Tuning a minibinder against shikimate kinase

The target, shikimate kinase from a Verrucomicrobiota bacterium: MRKPGHLWLLGLSGSGKSTLGPILARQLNLPFYDTDEIITQKAQRPIPEIFAIEGEAGFRKRETEAICEMEKQKPAVVACGGGAVLEADNRRVMQRNGTRIYLRVPLKVLEDRLRHKADRPLLTQGPLPTTLAEQLAKREIWYQESEIQLDIGPDSPERAAQRIFDKLNAES

The starting binder, 81 residues long: EAAFDLDFLSGEGADARDIRAFFRAAAEVLRERLRRGEISAEEAEEIFRERFRFYADYRLDKDLFIEYDEERVVELLRRAL

The predicted pose of the binder on its target:
């Protein structure tokens, strides 16, 4: 069977972590967790209030606590926030307790997905490619530490999940 | 001059609710610290700018992109303090 521990889904916004996660978990008969949901439940506050009251430092501390709490759980598929890899303690937990899966999507594809996803909200949008490039520049070196790296094109979520499933089963 | 891109005081969608939740919570916390003499008005503005920038970055990471005029949002904060 697969290596024990969690399957940590990593990648930028628009990479499909929250869409692929449940599909992959179903295919593997594993639970699915999203660390932001854990943070909200533990804090008893919505994410916007956590940022407003505690700032980035408070959010990152709660994010680390959520990731550490996963060490007490049976193996699951875990979708992590895109910035979770910036904290070394988070990377250590993921490394010792399962397999990291980097969902790598070209910036152009991410941009297209984000532009097509939203009906126009009440708020206007700014230039996505520059901001995504800046986020990737800070995070890519840590995403690349993942044991599995999958180049995801404009594939359906089901097809992408199958490719991950195949890579997990391709043990020699 | 750039239009005020955050009409969060009058909006009704989930994005507007989230942005109002951020603003209300930030204003309450900063007003209390001002009242207790822990920070100056200028420090309150600096704290707000930092927290709003990180929150906006988080929203982009969750596909909830916003465009905003920082100075107009800070001016609204000044009126709430």
């Amino acid at each position: 069977m697969r290596k024990p521990g969690h399957l940590w889904l990593l990648g930028l916004s628009g990479s499909g972590k929250s869409t692929l996660g449940p599909i992959l978990a179903r295919q593997l008969n594993l639970p699915f967790y999203d660390t932001d949901e854990i943070i909200t439940q533990k804090a008893q506050r919505p994410i916007p209030e956590i940022f407003a009251i505690e700032g980035e430092a408070g959010f990152r501390k709660r994010e680390t606590e959520a990731i550490c709490e996963m060490e007490k759980q049976k193996p699951a598929v875990v979708a992590c926030g895109g910035g979770a890899v910036l904290e070394a303690d988070n990377r250590r937990v993921m490394q010792r307790n399962g397999t990291r899966i980097y969902l790598r999507v070209p910036l152009k594809v991410l941009e297209d997905r984000l532009r097509h996803k939203a009906d126009r909200p009440l708020l206007t949008q700014g230039p996505l490619p520059t901001t995504l490039a800046e986020q990737l520049a800070k995070r890519e070196i840590w995403y690349q530490e993942s044991e599995i790296q999958l180049d995801i094109g404009p594939d359906s979520p089901e097809r992408a999940a199958q490719r991950i499933f195949d890579k997990l089963n391709a043990e020699s | 001059e750039a239009a005020f891109d955050l009409d969060f005081l009058s909006g009704e969608g989930a994005d507007a609710r989230d942005i109002r939740a951020f603003f209300r919570a930030a204003a309450e916390v900063l007003r209390e610290r001002l009242r207790r003499g822990e920070i100056s008005a200028e420090e309150a503005e600096e704290i707000f700018r930092e927290r709003f920038r990180f929150y906006a970055d988080y929203r982009l990471d969750k596909d909830l992109f916003i465009e905003y005029d920082e100075e107009r949002v800070v001016e609204l904060l000044r009126r709430a303090l």

The binder's first helix lies against a target helix carrying P48, F51, A52 and I53. Its second helix and the following loop reach the target's D36, R139, S13 and L128. Every structure and binding verdict here comes from computation, with no measurement behind it. Each variant is built from, and compared with, the best design so far, called the incumbent. Swaps always refer to the binder.

Does a variant with V29Y and R51H retain, exceed or fall short of the starting design's binding? Prediction: it exceeds it. The binder's R51 hydrogen-bonds to the backbone of target A52 and I53 and rests on G55. H51 bonds to the backbone of target F51 and A52 instead, and packs along A52, I53, E54 and G55. In the first helix, Y29 meets target I53 as valine did. The compact ring may fit the end of the target helix more snugly, though the swaps share the credit. Both carry forward.

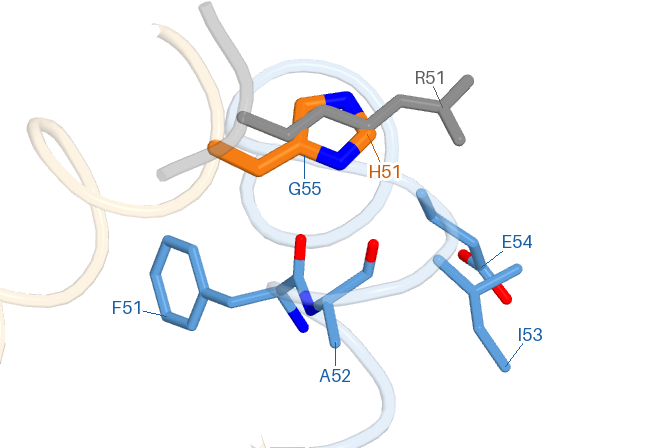
R51H beside target F51 through G55, with the old side chain in gray, the new one in orange and target residues in blue. Throughout, dashed lines are the polar contacts of just the one model drawn; the description keeps to bonds found in a majority of the models.

Do S10L and D18V make the binder stick better? Prediction: no, binding gets worse. Loop residue 10 goes from no steady contact to brushing target L122, while V18 only grazes the target P48 that aspartate packed against. Binder A21 picks up P48, and binder D69 gains a backbone hydrogen bond to target L123, without making up the loss. Valine, branched close to the backbone, may sit poorly in the first helix.

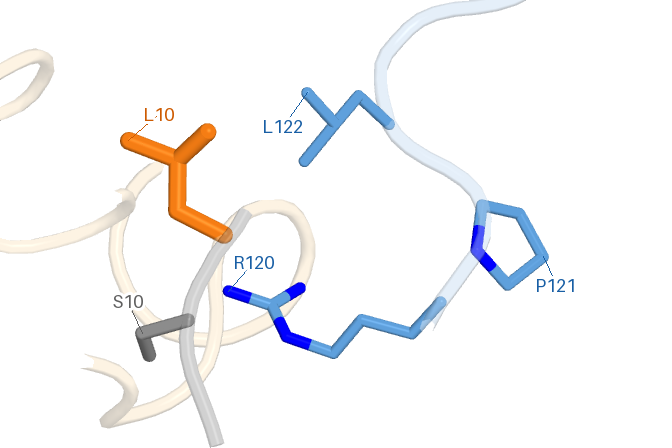
S10L near target R120, P121 and L122.

Is binding preserved, improved or reduced after E12R, D61N, K62R and I66M? Prediction: reduced. In the second helix, N61 keeps a hydrogen bond to target R139 but gives up aspartate's salt bridge there and its hydrogen bond to the G82 backbone. R62 adds a salt bridge with target D34 to the one with D36, while binder D63 loses its bridge to target K117. Positions 12 and 66 make no steady contact either way. Removing the negative charge facing R139 is a plausible cost.

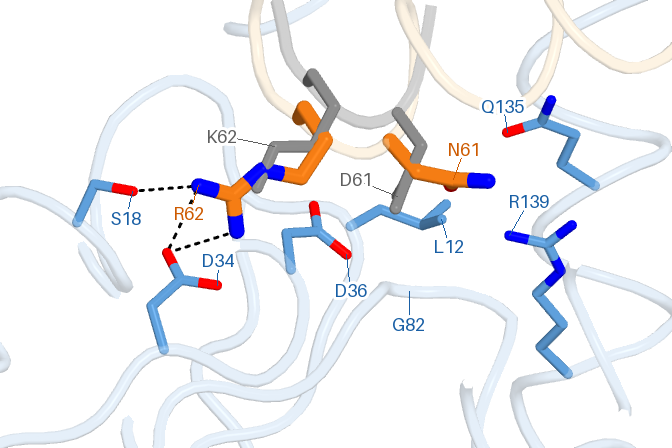
D61N and K62R among target residues including D34, D36, G82 and R139.

With A21Y, Y29I, Y58M and L60I, does the binder match, beat or trail the incumbent? Prediction: it trails by a wide margin, and no reliable bound arrangement emerges. In the incumbent, Y58 nestles among target I47, F51 and F59 and hydrogen-bonds to D36, a pairing of ring and hydroxyl that methionine cannot supply. L60 lies against target L114, T131, L132 and Q135, Y29 meets I53, and A21 skims P48 and E49. I suspect position 58, but any of the four could contribute.

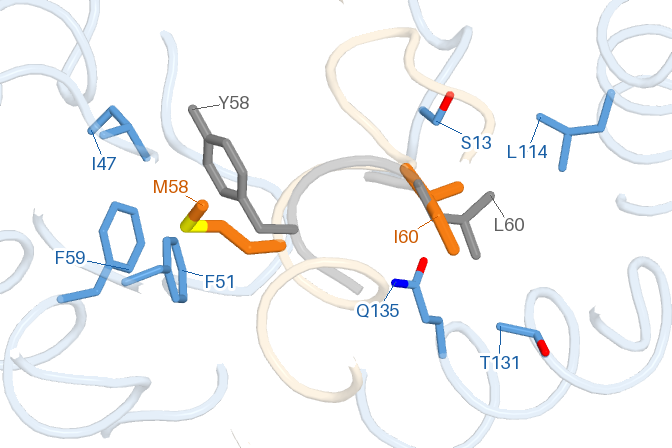
L60I and Y58M, laid onto the earlier design's pose, near target I47, F51, F59, L114, T131 and Q135.

Would A21E, F54A, D63G and F65Y tighten the binder's grip? Prediction: yes, binding improves. In the second helix, A54 still meets target F51 and E56 without phenylalanine's bulk. In the loop, G63 keeps the backbone hydrogen bond to target S13 but drops the K117 salt bridge, and Y65 keeps target L128 while letting go of L114. Binder E67 now reaches target P121, and E21 brings a like charge close to target E49.

These contacts do not readily explain a gain. Less crowding at 54 or a more pliable loop might, but neither is tested alone. All four swaps join the incumbent.

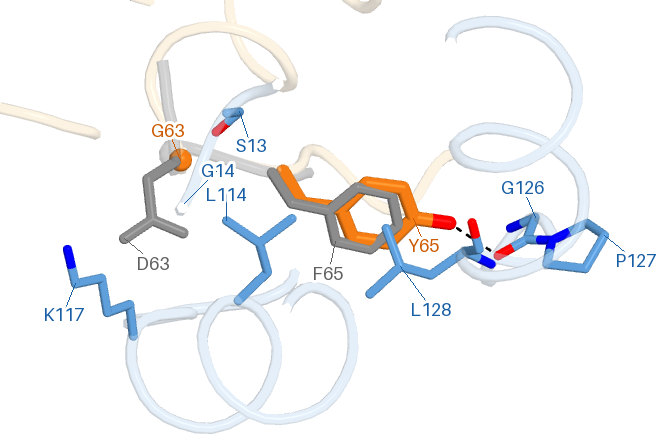
F65Y and D63G with target residues including S13, L114, K117 and L128.

Following R24N, A25L, Y55W and Y58K, does binding hold, rise or fall? Prediction: it falls sharply, leaving no trustworthy model of the complex. Lysine puts a charge where Y58's ring sat among hydrophobic target side chains. Tryptophan adds bulk where Y55 met target P48 and F51, as does leucine where A25 met E49; R24 had no steady partner. Position 58 is again a suspect, though crowding could also matter.

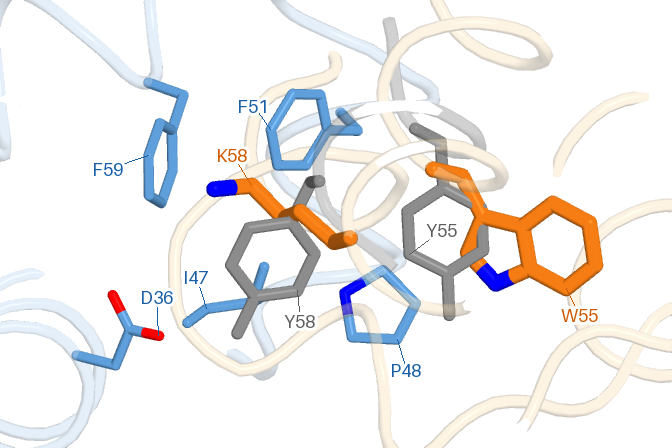
Y58K and Y55W, laid onto the earlier design's pose, with target D36, I47, P48, F51 and F59.

Does the L9I and Y55F variant retain, exceed or fall short of the incumbent's binding? Prediction: it retains it, and the incumbent stays. F55 covers target P48 and F51 just as tyrosine does, suggesting that the ring does the work and the hydroxyl is dispensable. Loop residue I9 now brushes target P121, while binder E67 loses its contact there.

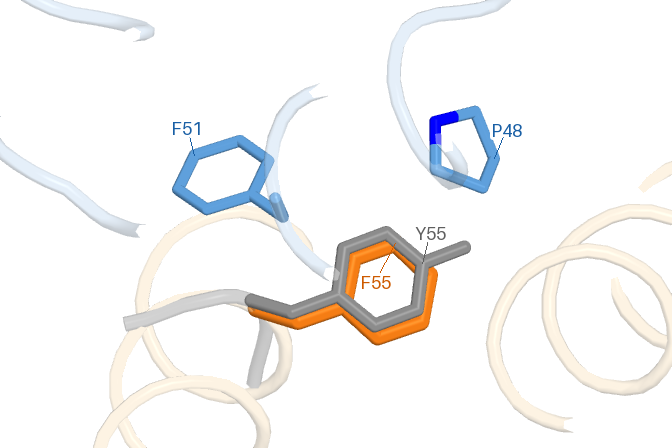
Y55F against target P48 and F51.

Do A14P and D18A help the binder hold on? Prediction: no, binding stays roughly where it was. Position 14 in the first helix has no steady target contact either way. A18 only grazes target P48, and binder F8 gains contact with target R120. Since both alanine and valine at 18 loosen the P48 contact, that loosening alone seems unlikely to explain the earlier setback.

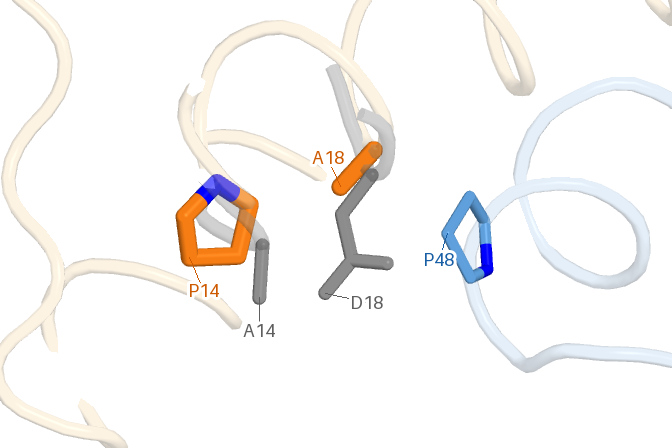
D18A and A14P, shown with target P48.

Is binding preserved, improved or reduced with E1G and Y55F? Prediction: preserved. The binder's first residue stays clear of the target, and F55 again packs against target P48 and F51. With a different companion swap, this strengthens the case that either ring serves. The incumbent keeps its tyrosine.

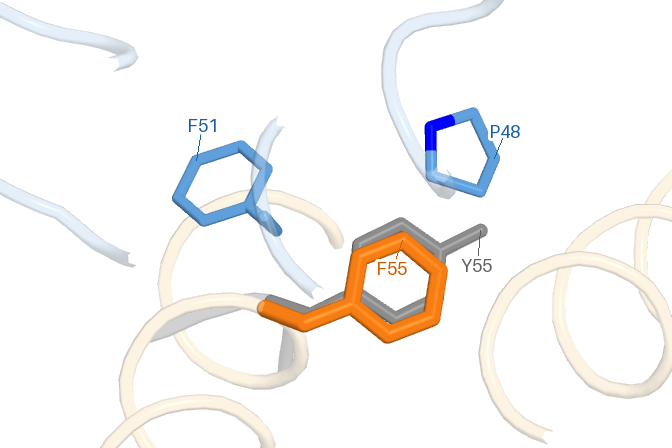
Y55F with target P48 and F51.

Do A25T and A54M leave the binder level with, ahead of or behind the incumbent? Prediction: behind it. T25 extends alanine's contact with target E49 to A52 and I53, while M54 meets the same target F51 and E56 as alanine. Binder E21 now packs against E49, and binder E67 slips off target P121. Both swaps enlarge a small residue facing the target, so they may hold the helices slightly apart. Touching more residues need not mean fitting better.

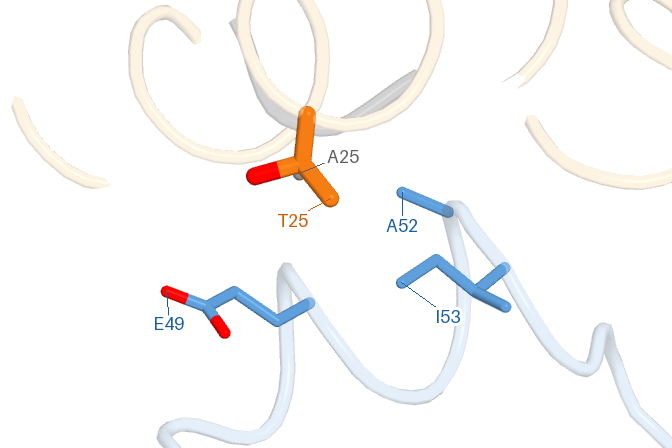
A25T beside target E49, A52 and I53.

Does the binder stick better with E12D, Y29L, E67P and V73I? Prediction: no, binding is about the same. L29 takes over tyrosine's contact with target I53, and P67 takes over glutamate's with P121, so both sites seem to accept different shapes. D12 loses a faint touch on target R120, and position 73 in the third helix remains off the interface. Binder Y65 and I66 gain contacts with target R120 and L128, respectively, to no net benefit.

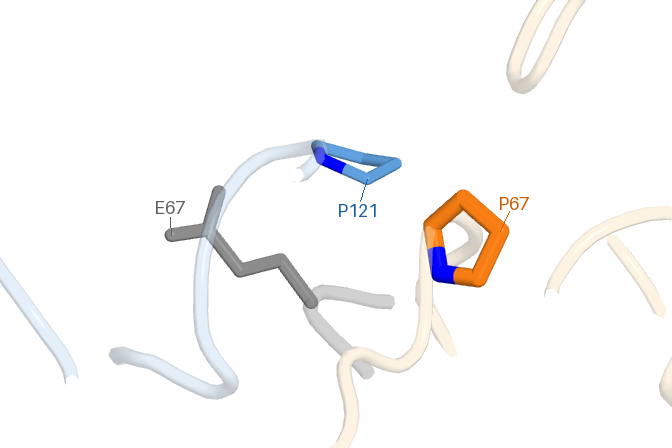
E67P at target P121, with the old binder laid onto the new pose.

After D57S and L64E, is binding kept, strengthened or weakened? Prediction: kept. In the second helix, S57 turns a glancing contact with target Q135 into a hydrogen bond, and loop residue E64 now grazes target L114. Binder K62 gains packing against target D36, but G63 loses its backbone bond to S13. These small gains and losses may simply cancel.

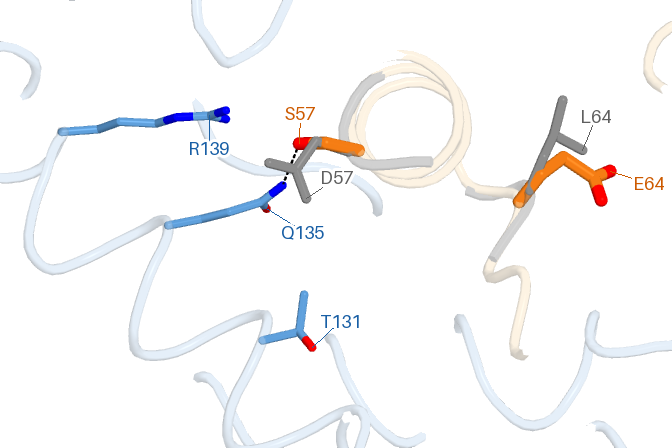
D57S and L64E, shown with target T131, Q135 and R139.

Does a variant with Y55V and D61Y equal, exceed or fall short of the incumbent? Prediction: it falls far short, with no convincing placement on the target. Valine removes the ring that lay on target P48 and F51. Tyrosine replaces the small, charged D61, which tucked against target G82, paired with R139 and bonded to S13 through its backbone. Either change could plausibly unseat the second helix.

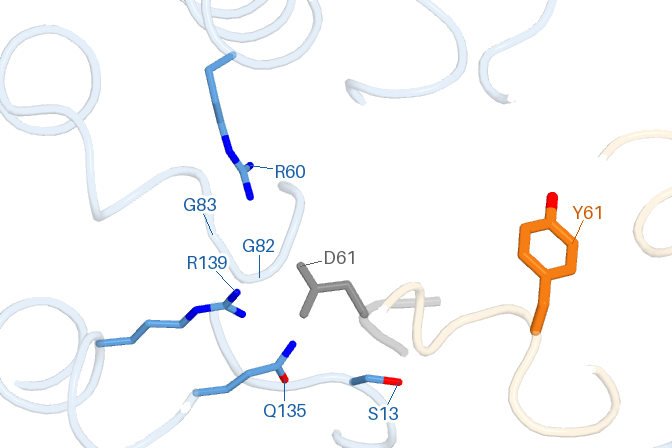
D61Y, laid onto the earlier design's pose, near target S13, G82, G83 and R139.

Can F22I, R24H, D61A and E67T make the binder cling more tightly? Prediction: no, binding is much worse. The binder shifts on the target. A61 keeps backbone bonding to target S13 but loses both G82 and the R139 salt bridge. In the first helix, I22 holds target P48 and A52 but loses F51, which binder H51 now packs against. T67 moves from target P121 to L123 and T124, and position 24 remains out of contact. Every replacement of D61 has come with a decline, pointing to its charge, though always amid other swaps.

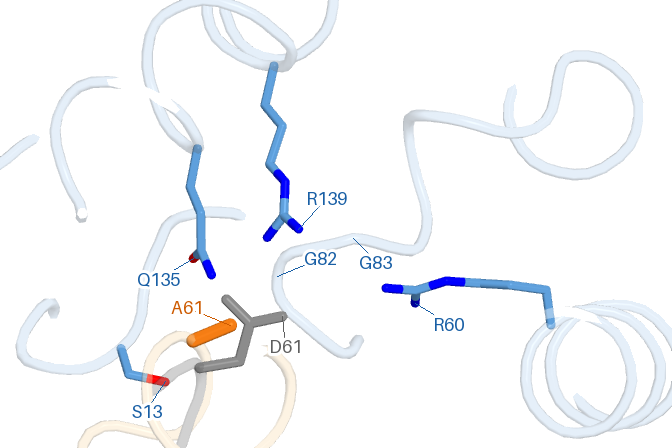
D61A with target residues including S13, G82, Q135 and R139.

Is binding preserved, improved or reduced by F8Y, I19N, H51N and D57N? Prediction: preserved. N51 reproduces histidine's hydrogen bonds to the backbone of target F51 and A52 with less extensive packing, suggesting that those bonds matter more than the ring. N57 gains a backbone hydrogen bond with target Q135. Y8 loses a light touch on target L122, position 19 stays off the interface, and binder E67 releases target P121.

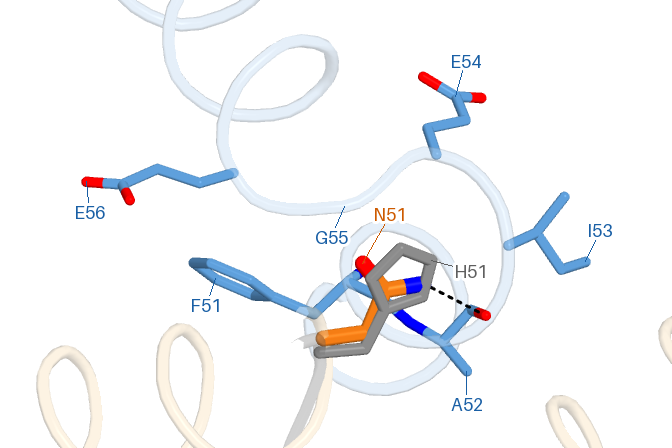
H51N alongside target F51 through E56.

With E21D and F22M, does the binder match, beat or trail the incumbent? Prediction: it matches it. The shorter D21 no longer sits close to the like charge of target E49. M22 keeps target P48 and A52 but gives up F51. Relief at one position could offset a loss at the other, or both may be minor. Either way, losing this F51 contact is not enough to explain the decline of the F22I variant.

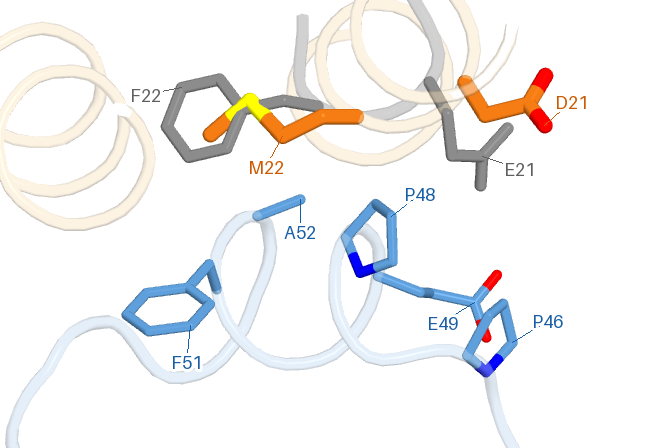
F22M and E21D near target P48, E49, F51 and A52.

Do D18I, F22Y, D57L and Y68L make the binder stick better? Prediction: no, binding weakens. Y22 keeps phenylalanine's contacts with target P48, F51 and A52, but I18 only skims P48. L57 grazes target T131 and Q135, and loop residue L68 loses tyrosine's hold on L123. Binder A26, L60 and E67 also come away from target A52, Q135 and P121, respectively. The loosening is widespread, and isoleucine at 18 may share valine's awkwardness in a helix.

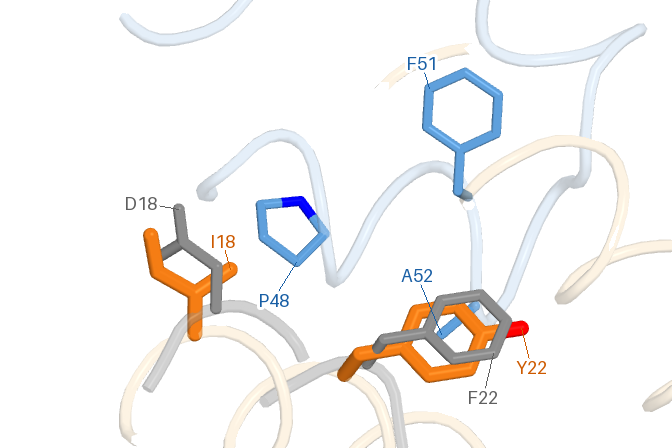
F22Y and D18I with target P48, F51 and A52.

The best design overall carries V29Y and R51H together with A21E, F54A, D63G and F65Y. It is predicted to bind far better than the start, and its interface is modelled with confidence.

Its sequence: EAAFDLDFLSGEGADARDIREFFRAAAEYLRERLRRGEISAEEAEEIFREHFRAYADYRLDKGLYIEYDEERVVELLRRAL

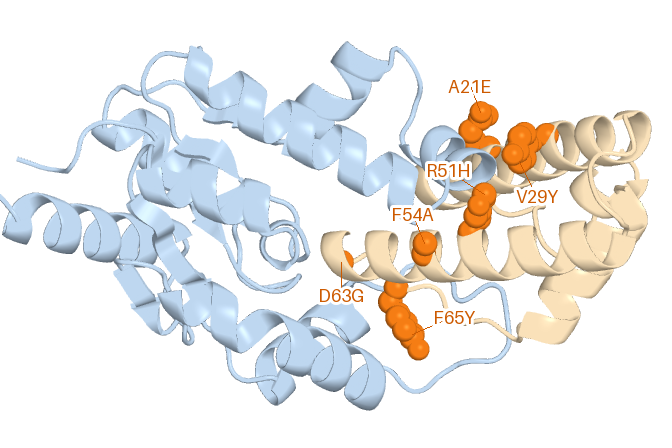
The whole final complex, with the target in pale blue, the binder in pale orange and side chains that differ from the start as orange spheres.

What does this target want? The predictions favor covering its hydrophobic patch around I47, P48, F51 and F59 with aromatic rings: tyrosine at binder position 58, which also hydrogen-bonds to D36, and tyrosine or phenylalanine at 55. They favor aspartate at 61 facing target R139, and histidine or asparagine at 51 to bond with the target backbone. Around that core, the models support phenylalanine or methionine at 22, tyrosine or leucine at 29 against target I53, and alanine at 25 and 54. Binder L60, K62 and Y68 complete the modelled interface at target L132, D36 and L123.

The predictions argue against replacing Y58, removing the charge at 61, putting valine or tryptophan at 55, enlarging 25 and 54, or placing valine or isoleucine at 18. Because every swap came with others, these preferences are inferences from patterns across variants.